Student: The target is the regulatory protein RecX from Actinomycetes: MIDPTDPDSDPRAVVVAGRTIAMDRLAARDRSRGELLDALARRKFPEDVATVVVDQLEYEGLVDDERFARLWVEQRGRSKGLARSVLRMELQRKKVASEIIDVVLEDVDPDGERQAAHRLVQRKLRSVQGLDQSVQVRRLTAMLARKGYAPQVAFDVVRAELDAEAEPLESM

The starting design is a 69-residue minibinder: PESEFEQLFDRALRLIEELYEMRTQRPDVSPEKIERLKRKLIEGASAIRNEDLERARRLFEEVERELAQ

Predicted complex (target, then binder):
């Protein structure tokens, strides 16, 4: 095991060790540049070694923050129904640059985001069935708030879904 | 044979090696000089990422001159 803090370590072996760690993390899943820099920093790799190693991987195409962010948004947005505000927070935690986050999130379809909120509420209608309408509204809007939807959007979506449930003859 | 990007990354790796050796072989060199040279290397890597290859070359040349002192 190479100790990157030991001044007597072979610098070529330190660089190879840093690259090996980054490659092992990439084998497990796609990673942002910032995630890899953080991983090497936690293992005490010198900043110049970590930067050159990770930037070389970026030049080789193995690290690409826009690709990472687009995949993250697609997987988390569609499978979890997360609104753009939560997706932004998650990407910031992955150390993706704000400029990349802005570009990626601008491509998110606002109608698709709103439709995802409707689908989330529709799936949860059974879990609140039989409760007072005020309790239904509170629980469903709280669920959407946890997914990152603004209060006005959450209330509008929940009201629309509860109203549709109450008037099935007109929806036919 | 190698692209200019690859040549500059190889140059950066050689300078990292030299700076590593300077730290162990020249204990009289101040930690401040070592930190400044590390910062120049990082700035050079950023210049490669931004495709400003002339800036990357100049930064690496500066590091090389200081290592020769």

How does it sit on the target?

Tutor: Every structure and binding outcome here is computed, not measured. The binder uses two helices. Along the first, F5 and F9 lie against target Y59, while A12, L13 and I16 gather around target V52. Further on, E17 forms a salt bridge with target R12, and Y20 hydrogen-bonds to the backbone of target P4. The second helix faces acidic residues: K38 and I42 meet target D48, and R49 pairs with target D55 and E58. Residues belong to the binder unless I call them the target's.

Student: Does the first step, T24F with A45R, favor binding or disfavor it?

Tutor: It is predicted to disfavor it. T24, on the first helix, rests on target P7, and A45, on the second, just grazes target T51, V52 and D55. The variant has no reliable placement, so its new contacts are unknown. Either larger side chain may crowd the interface. The start remains the incumbent, meaning the best design so far, on which each step is built.

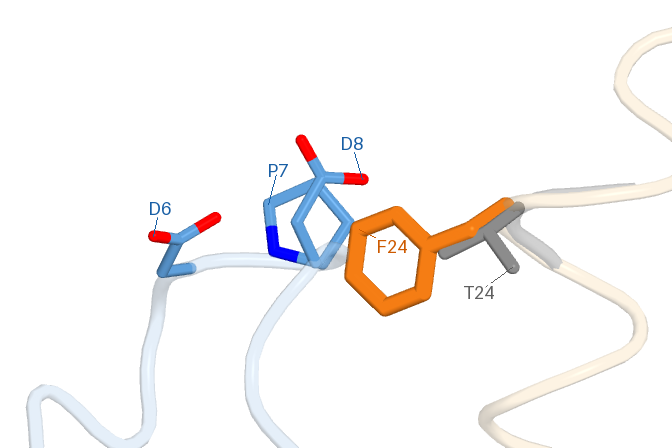
T24F laid onto the incumbent's pose, with the old side chain gray, the new one orange, and target D6, P7 and D8 blue. Here and below, any dashes link polar atoms that lie close in one sampled model; the text counts only contacts that most of the models share.

Student: How would F5W with R49W change the interaction?

Tutor: It would be expected to weaken it. F5 lies against target Y59, and R49 makes salt bridges to target D55 and E58. No dependable pose emerges, but tryptophan cannot replace those charge pairs. That is a plausible cost, as is the added bulk at position 5.

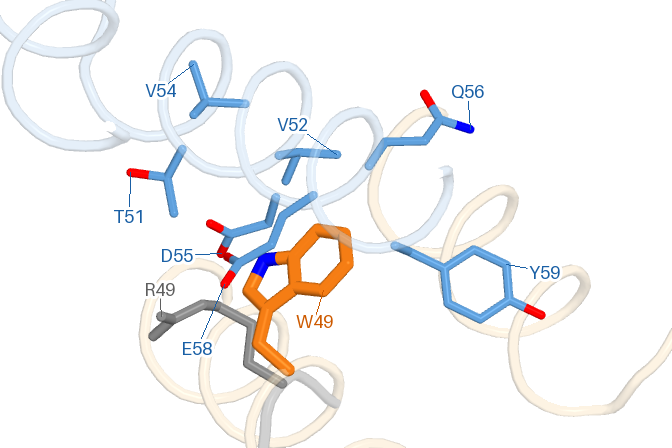
R49W laid onto the incumbent's pose, near target D55, E58 and Y59.

Student: Frankly, is I16A with I42Q bad news for binding?

Tutor: Yes, predicted binding suffers. I16 touches target D48, V49 and V52, and I42 leans on target E47 and D48. The edits remove nonpolar surface from both helices at once, but the variant's placement is uncertain and neither can be blamed alone.

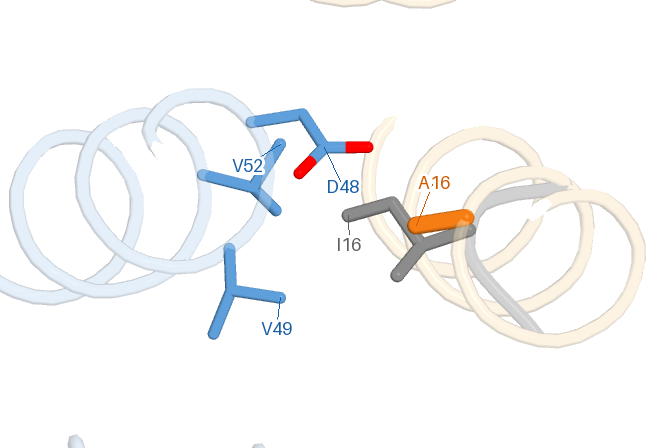
I16A laid onto the incumbent's pose, beside target D48, V49 and V52.

Student: Is A12V with L41H something I'd regret ordering?

Tutor: Probably; modelled binding gets worse. A12 sits against target V52, and L41 only brushes target D48. Branched valine may need more room than alanine leaves, or histidine may disturb the second helix's packing. Without a trustworthy pose, both are guesses.

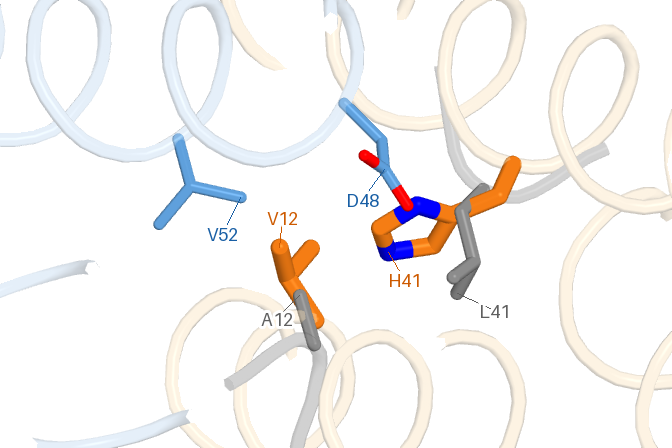
A12V and L41H with target D48 and V52.

Student: Is L41N with I42N harmful or helpful to the complex?

Tutor: Harmful, by prediction, and the binder has no settled position. Two hydrophobic residues near target D48 become short and polar. Asparagine is also a poor helix former, so the pair may cost both contact surface and helix stability.

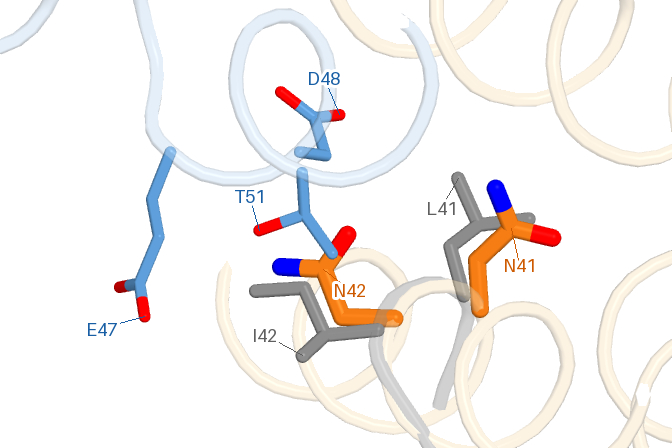
L41N and I42N laid onto the incumbent's pose, near target E47, D48 and T51.

Student: Is F5M with A45H harmful or helpful?

Tutor: Harmful, the prediction suggests. The ring against target Y59 becomes a flexible chain, and the alanine facing target T51, V52 and D55 becomes a ring. The new contacts are unresolved. Both arginine and histidine at 45 appear in losing pairs, which may mean space there is tight.

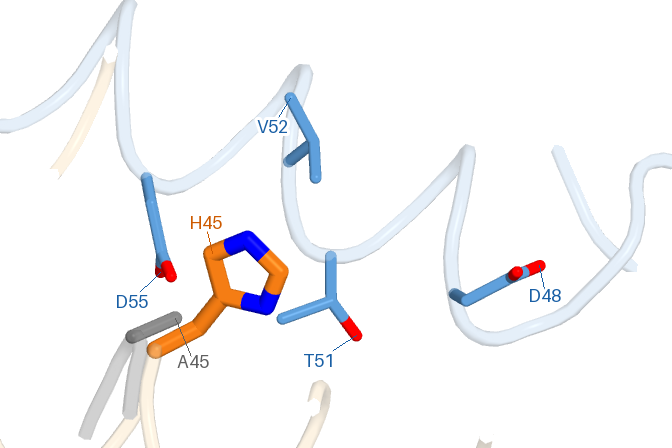
A45H with target D48, T51, V52 and D55.

Student: Does F5Y with A12L favor binding or disfavor it?

Tutor: It disfavors it in the model, leaving no clear pose. Tyrosine adds a hydroxyl near target Y59, and leucine adds bulk near target V52. Together with the A12V pair, this suggests position 12 should stay small, though neither step isolates it.

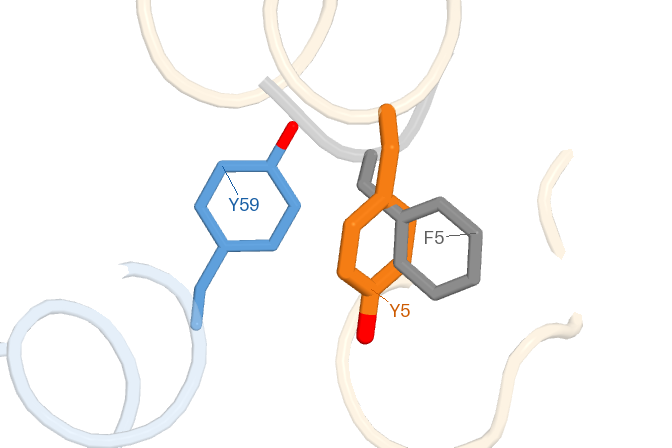
F5Y beside target Y59.

Student: How would E6K change the interaction?

Tutor: It would strengthen it, as computed, and this variant becomes the incumbent. E6, on the first helix, hardly reaches target Y59, and K6 holds no consistent contact. Elsewhere, Y20 gains a hydrogen bond to the backbone of target D6, E21 meets target P11, and R49 packs against target E58. Local contacts don't explain the gain; swapping a negative charge for a positive one may suit this acidic surface.

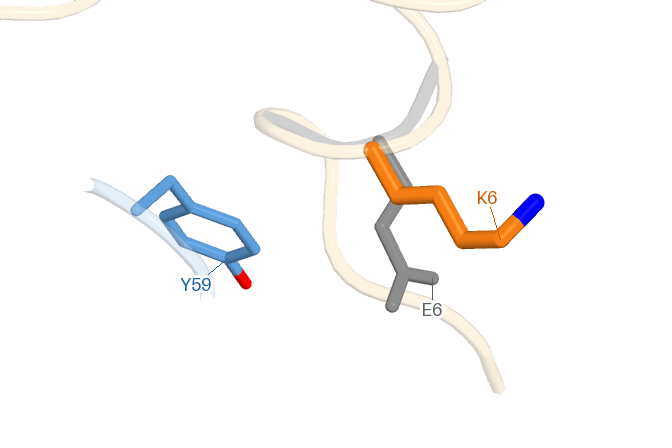
E6K near target Y59.

Student: Is F5Y with F9R bad news for binding?

Tutor: Yes, predicted binding suffers badly. F9 spreads across target D55, Q56 and Y59, and the variant cannot be placed with confidence. Arginine might seem a good partner for target D55, but this spot may need an aromatic ring more than a charge. F5Y could share the blame.

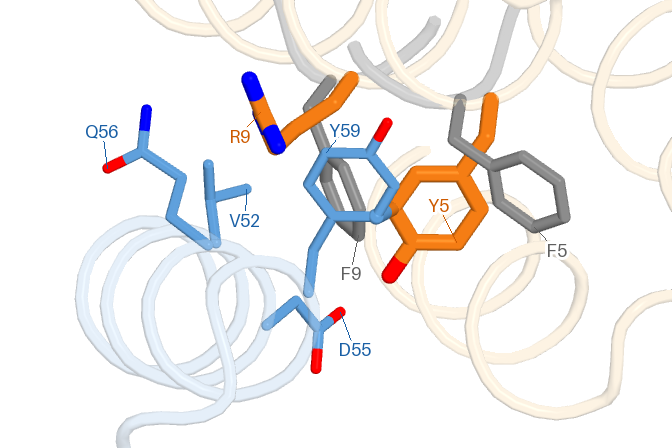
F9R and F5Y with target V52, D55, Q56 and Y59.

Student: Would I regret ordering F9T with L13F?

Tutor: Probably; computed binding gets far worse, with no reliable pose. Threonine is unlikely to cover the surface that F9 does, while phenylalanine may be too large where L13 fits against target V15 and V52. Their effects can't be separated.

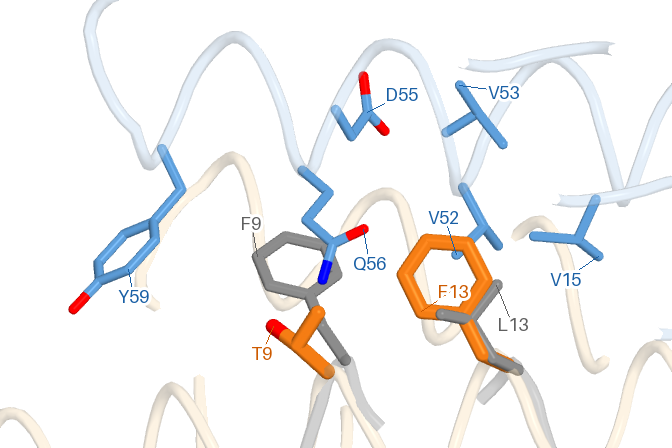
L13F and F9T laid onto the incumbent's pose, near target V15, V52, D55, Q56 and Y59.

Student: Is F5M with E21L harmful or helpful to the complex?

Tutor: Helpful, by a large predicted margin, so both join E6K in the incumbent. M5 keeps the contact with target Y59, and L21, on the first helix, keeps the one with target P11. E2 gains a backbone hydrogen bond with target Y59 and Y20 reaches target P7, while R49 loses its packing against target E58. Leucine plausibly suits proline's nonpolar ring better than glutamate does, and it removes another negative charge, but neither edit is tested alone.

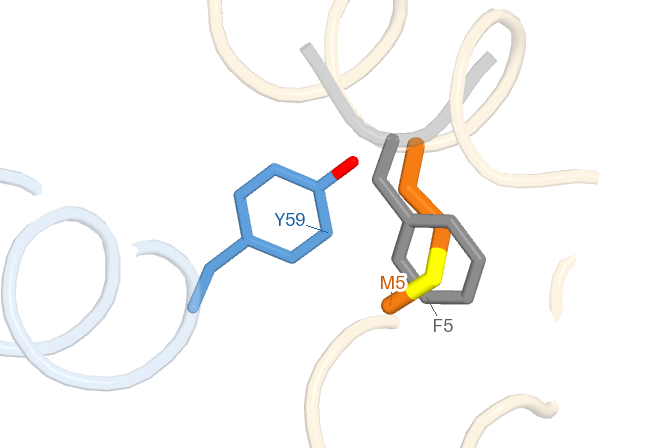
F5M beside target Y59.

Student: Is F9Y with I16A harmful or helpful?

Tutor: Helpful, according to the prediction, and both are carried forward. Y9 keeps target D55 and Y59 but lets go of target Q56. A16 keeps target V49 and V52 but gives up target D48, which L41 now leans on, and Y20 loses target P7. These contacts don't clearly explain the gain; a smaller residue at 16 may let the helices settle differently. I16A also belongs to the losing pair with I42Q, so a pair's result need not hold for each member.

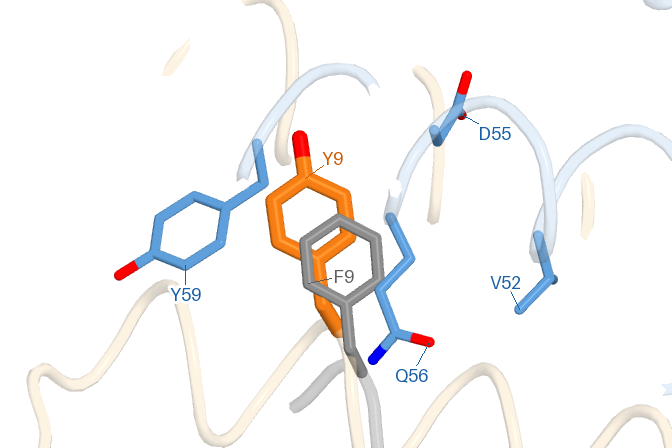
F9Y with target V52, D55, Q56 and Y59.

Student: Does Y9F with I42R favor binding or disfavor it?

Tutor: It strongly disfavors it in the model, and the pose becomes uncertain. Position 9 loses its hydroxyl near target D55 and Y59, and arginine replaces the isoleucine against target E47 and D48. Earlier incumbents dock with F9, and every pair that replaces I42 loses, so I42R is the likelier cause. Acidic neighbors don't guarantee that a positive residue fits.

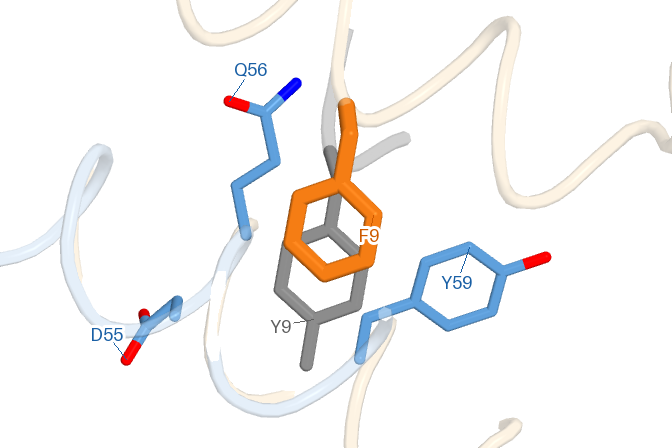
Y9F with target D55, Q56 and Y59.

Student: How would M5R with K38R change the interaction?

Tutor: It likely wouldn't; predicted binding is about the same, so the incumbent stays. R5 lies against target Y59, which M5 by now only skims. R38 keeps the lysine's contact with target D48 and adds a salt bridge to it. Y9 and L13 also gain contacts with target Q56, and A16 with target D48. Extra contacts need not bring a gain, perhaps because charged groups must shed water to make them.

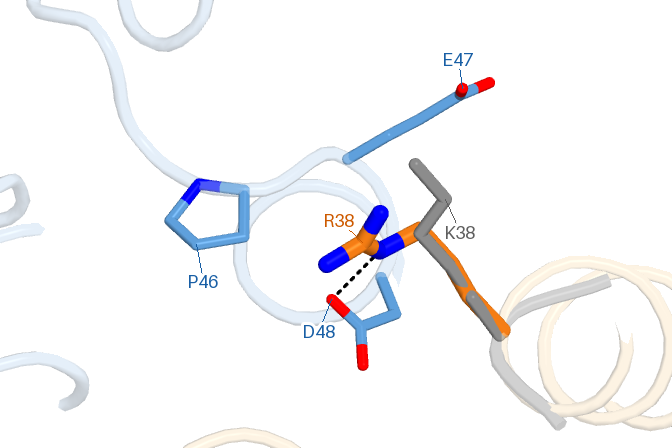
K38R near target P46, E47 and D48.

Student: Honestly, is E17D with K38R bad news?

Tutor: Yes, modelled binding drops sharply, with no dependable placement. E17 lies along target P11 and R12 and forms a salt bridge with the latter. Since K38R is tolerated in the previous step, suspicion falls on E17D: aspartate keeps the charge but is one carbon shorter and may not reach.

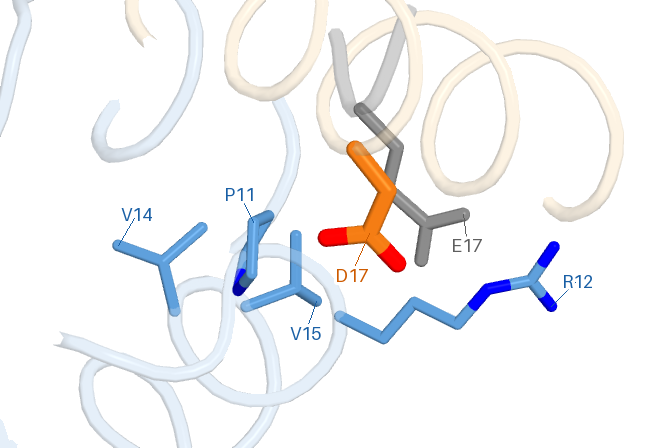
E17D with target P11, R12, V14 and V15.

Student: Is A16W with T24V an order I'd regret?

Tutor: Probably; binding is expected to get much worse. A16 sits against target V49 and V52, and T24 against target P7. The new contacts are unknown, but tryptophan could wedge the surfaces apart, and valine removes threonine's hydroxyl beside the target's loop.

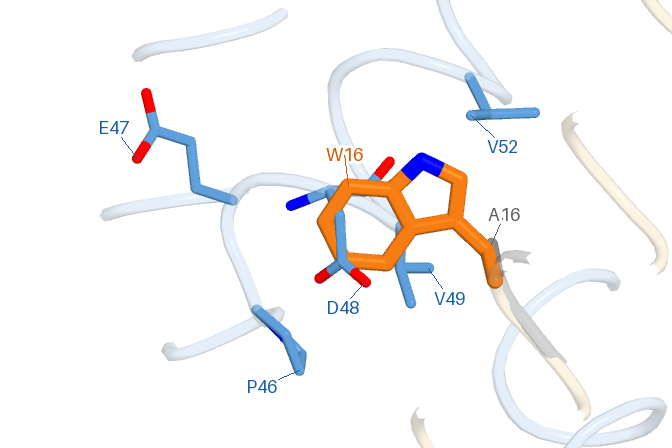
A16W laid onto the incumbent's pose, near target D48, V49 and V52.

Student: Is A16M alone harmful or helpful to the complex?

Tutor: Very harmful, by prediction, and here the loss belongs to one edit. No convincing pose remains. Methionine is hydrophobic like target V49 and V52, so size or shape is the likely problem. Earlier incumbents do accommodate isoleucine here, so the available room may depend on the surrounding sequence.

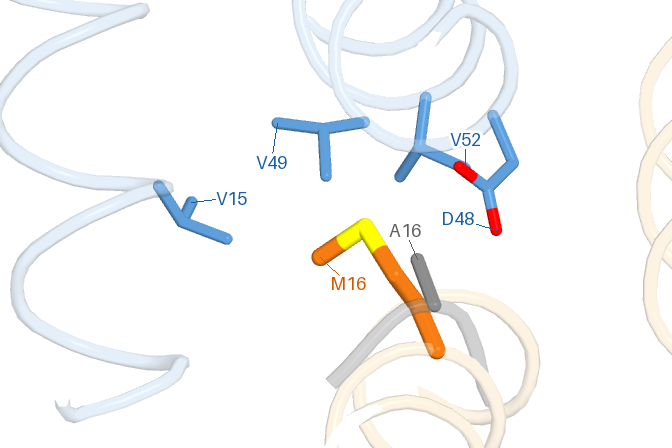
A16M with target V15, D48, V49 and V52.

Student: Which design comes out best overall?

Tutor: The incumbent carrying F5M, E6K, F9Y, I16A and E21L. Its interface is confidently modelled, and it is predicted to bind far better than the start: PESEMKQLYDRALRLAEELYLMRTQRPDVSPEKIERLKRKLIEGASAIRNEDLERARRLFEEVERELAQ

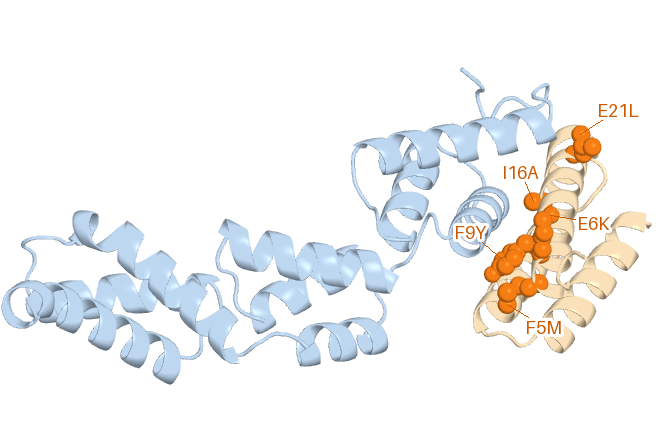
The whole final complex, with the target pale blue, the binder pale orange, and side chains that differ from the start as orange spheres.

Student: So what does this target want from a binder?

Tutor: The predictions favor a compact nonpolar center, with A12, L13 and A16 over the patch formed by target V15, V49 and V52. On one side, they favor an aromatic ring at 9 against target D55 and Y59, while position 5 is more permissive. On the other, the best design has glutamate at 17 reaching target R12, tyrosine at 20 hydrogen-bonding to the backbone of target P4 and D6, and leucine at 21 on target P11.

Around that center, they favor lysine over glutamate at 6, and the best design keeps R23 paired with target D48, R49 paired with target D55 and E58, and hydrophobic residues at 41 and 42. The clearest thing to avoid is a long or bulky side chain at 16. Paired edits also argue, less firmly, against enlarging 12, 13 or 45, shortening 17, removing the ring at 9, or replacing I42 or R49.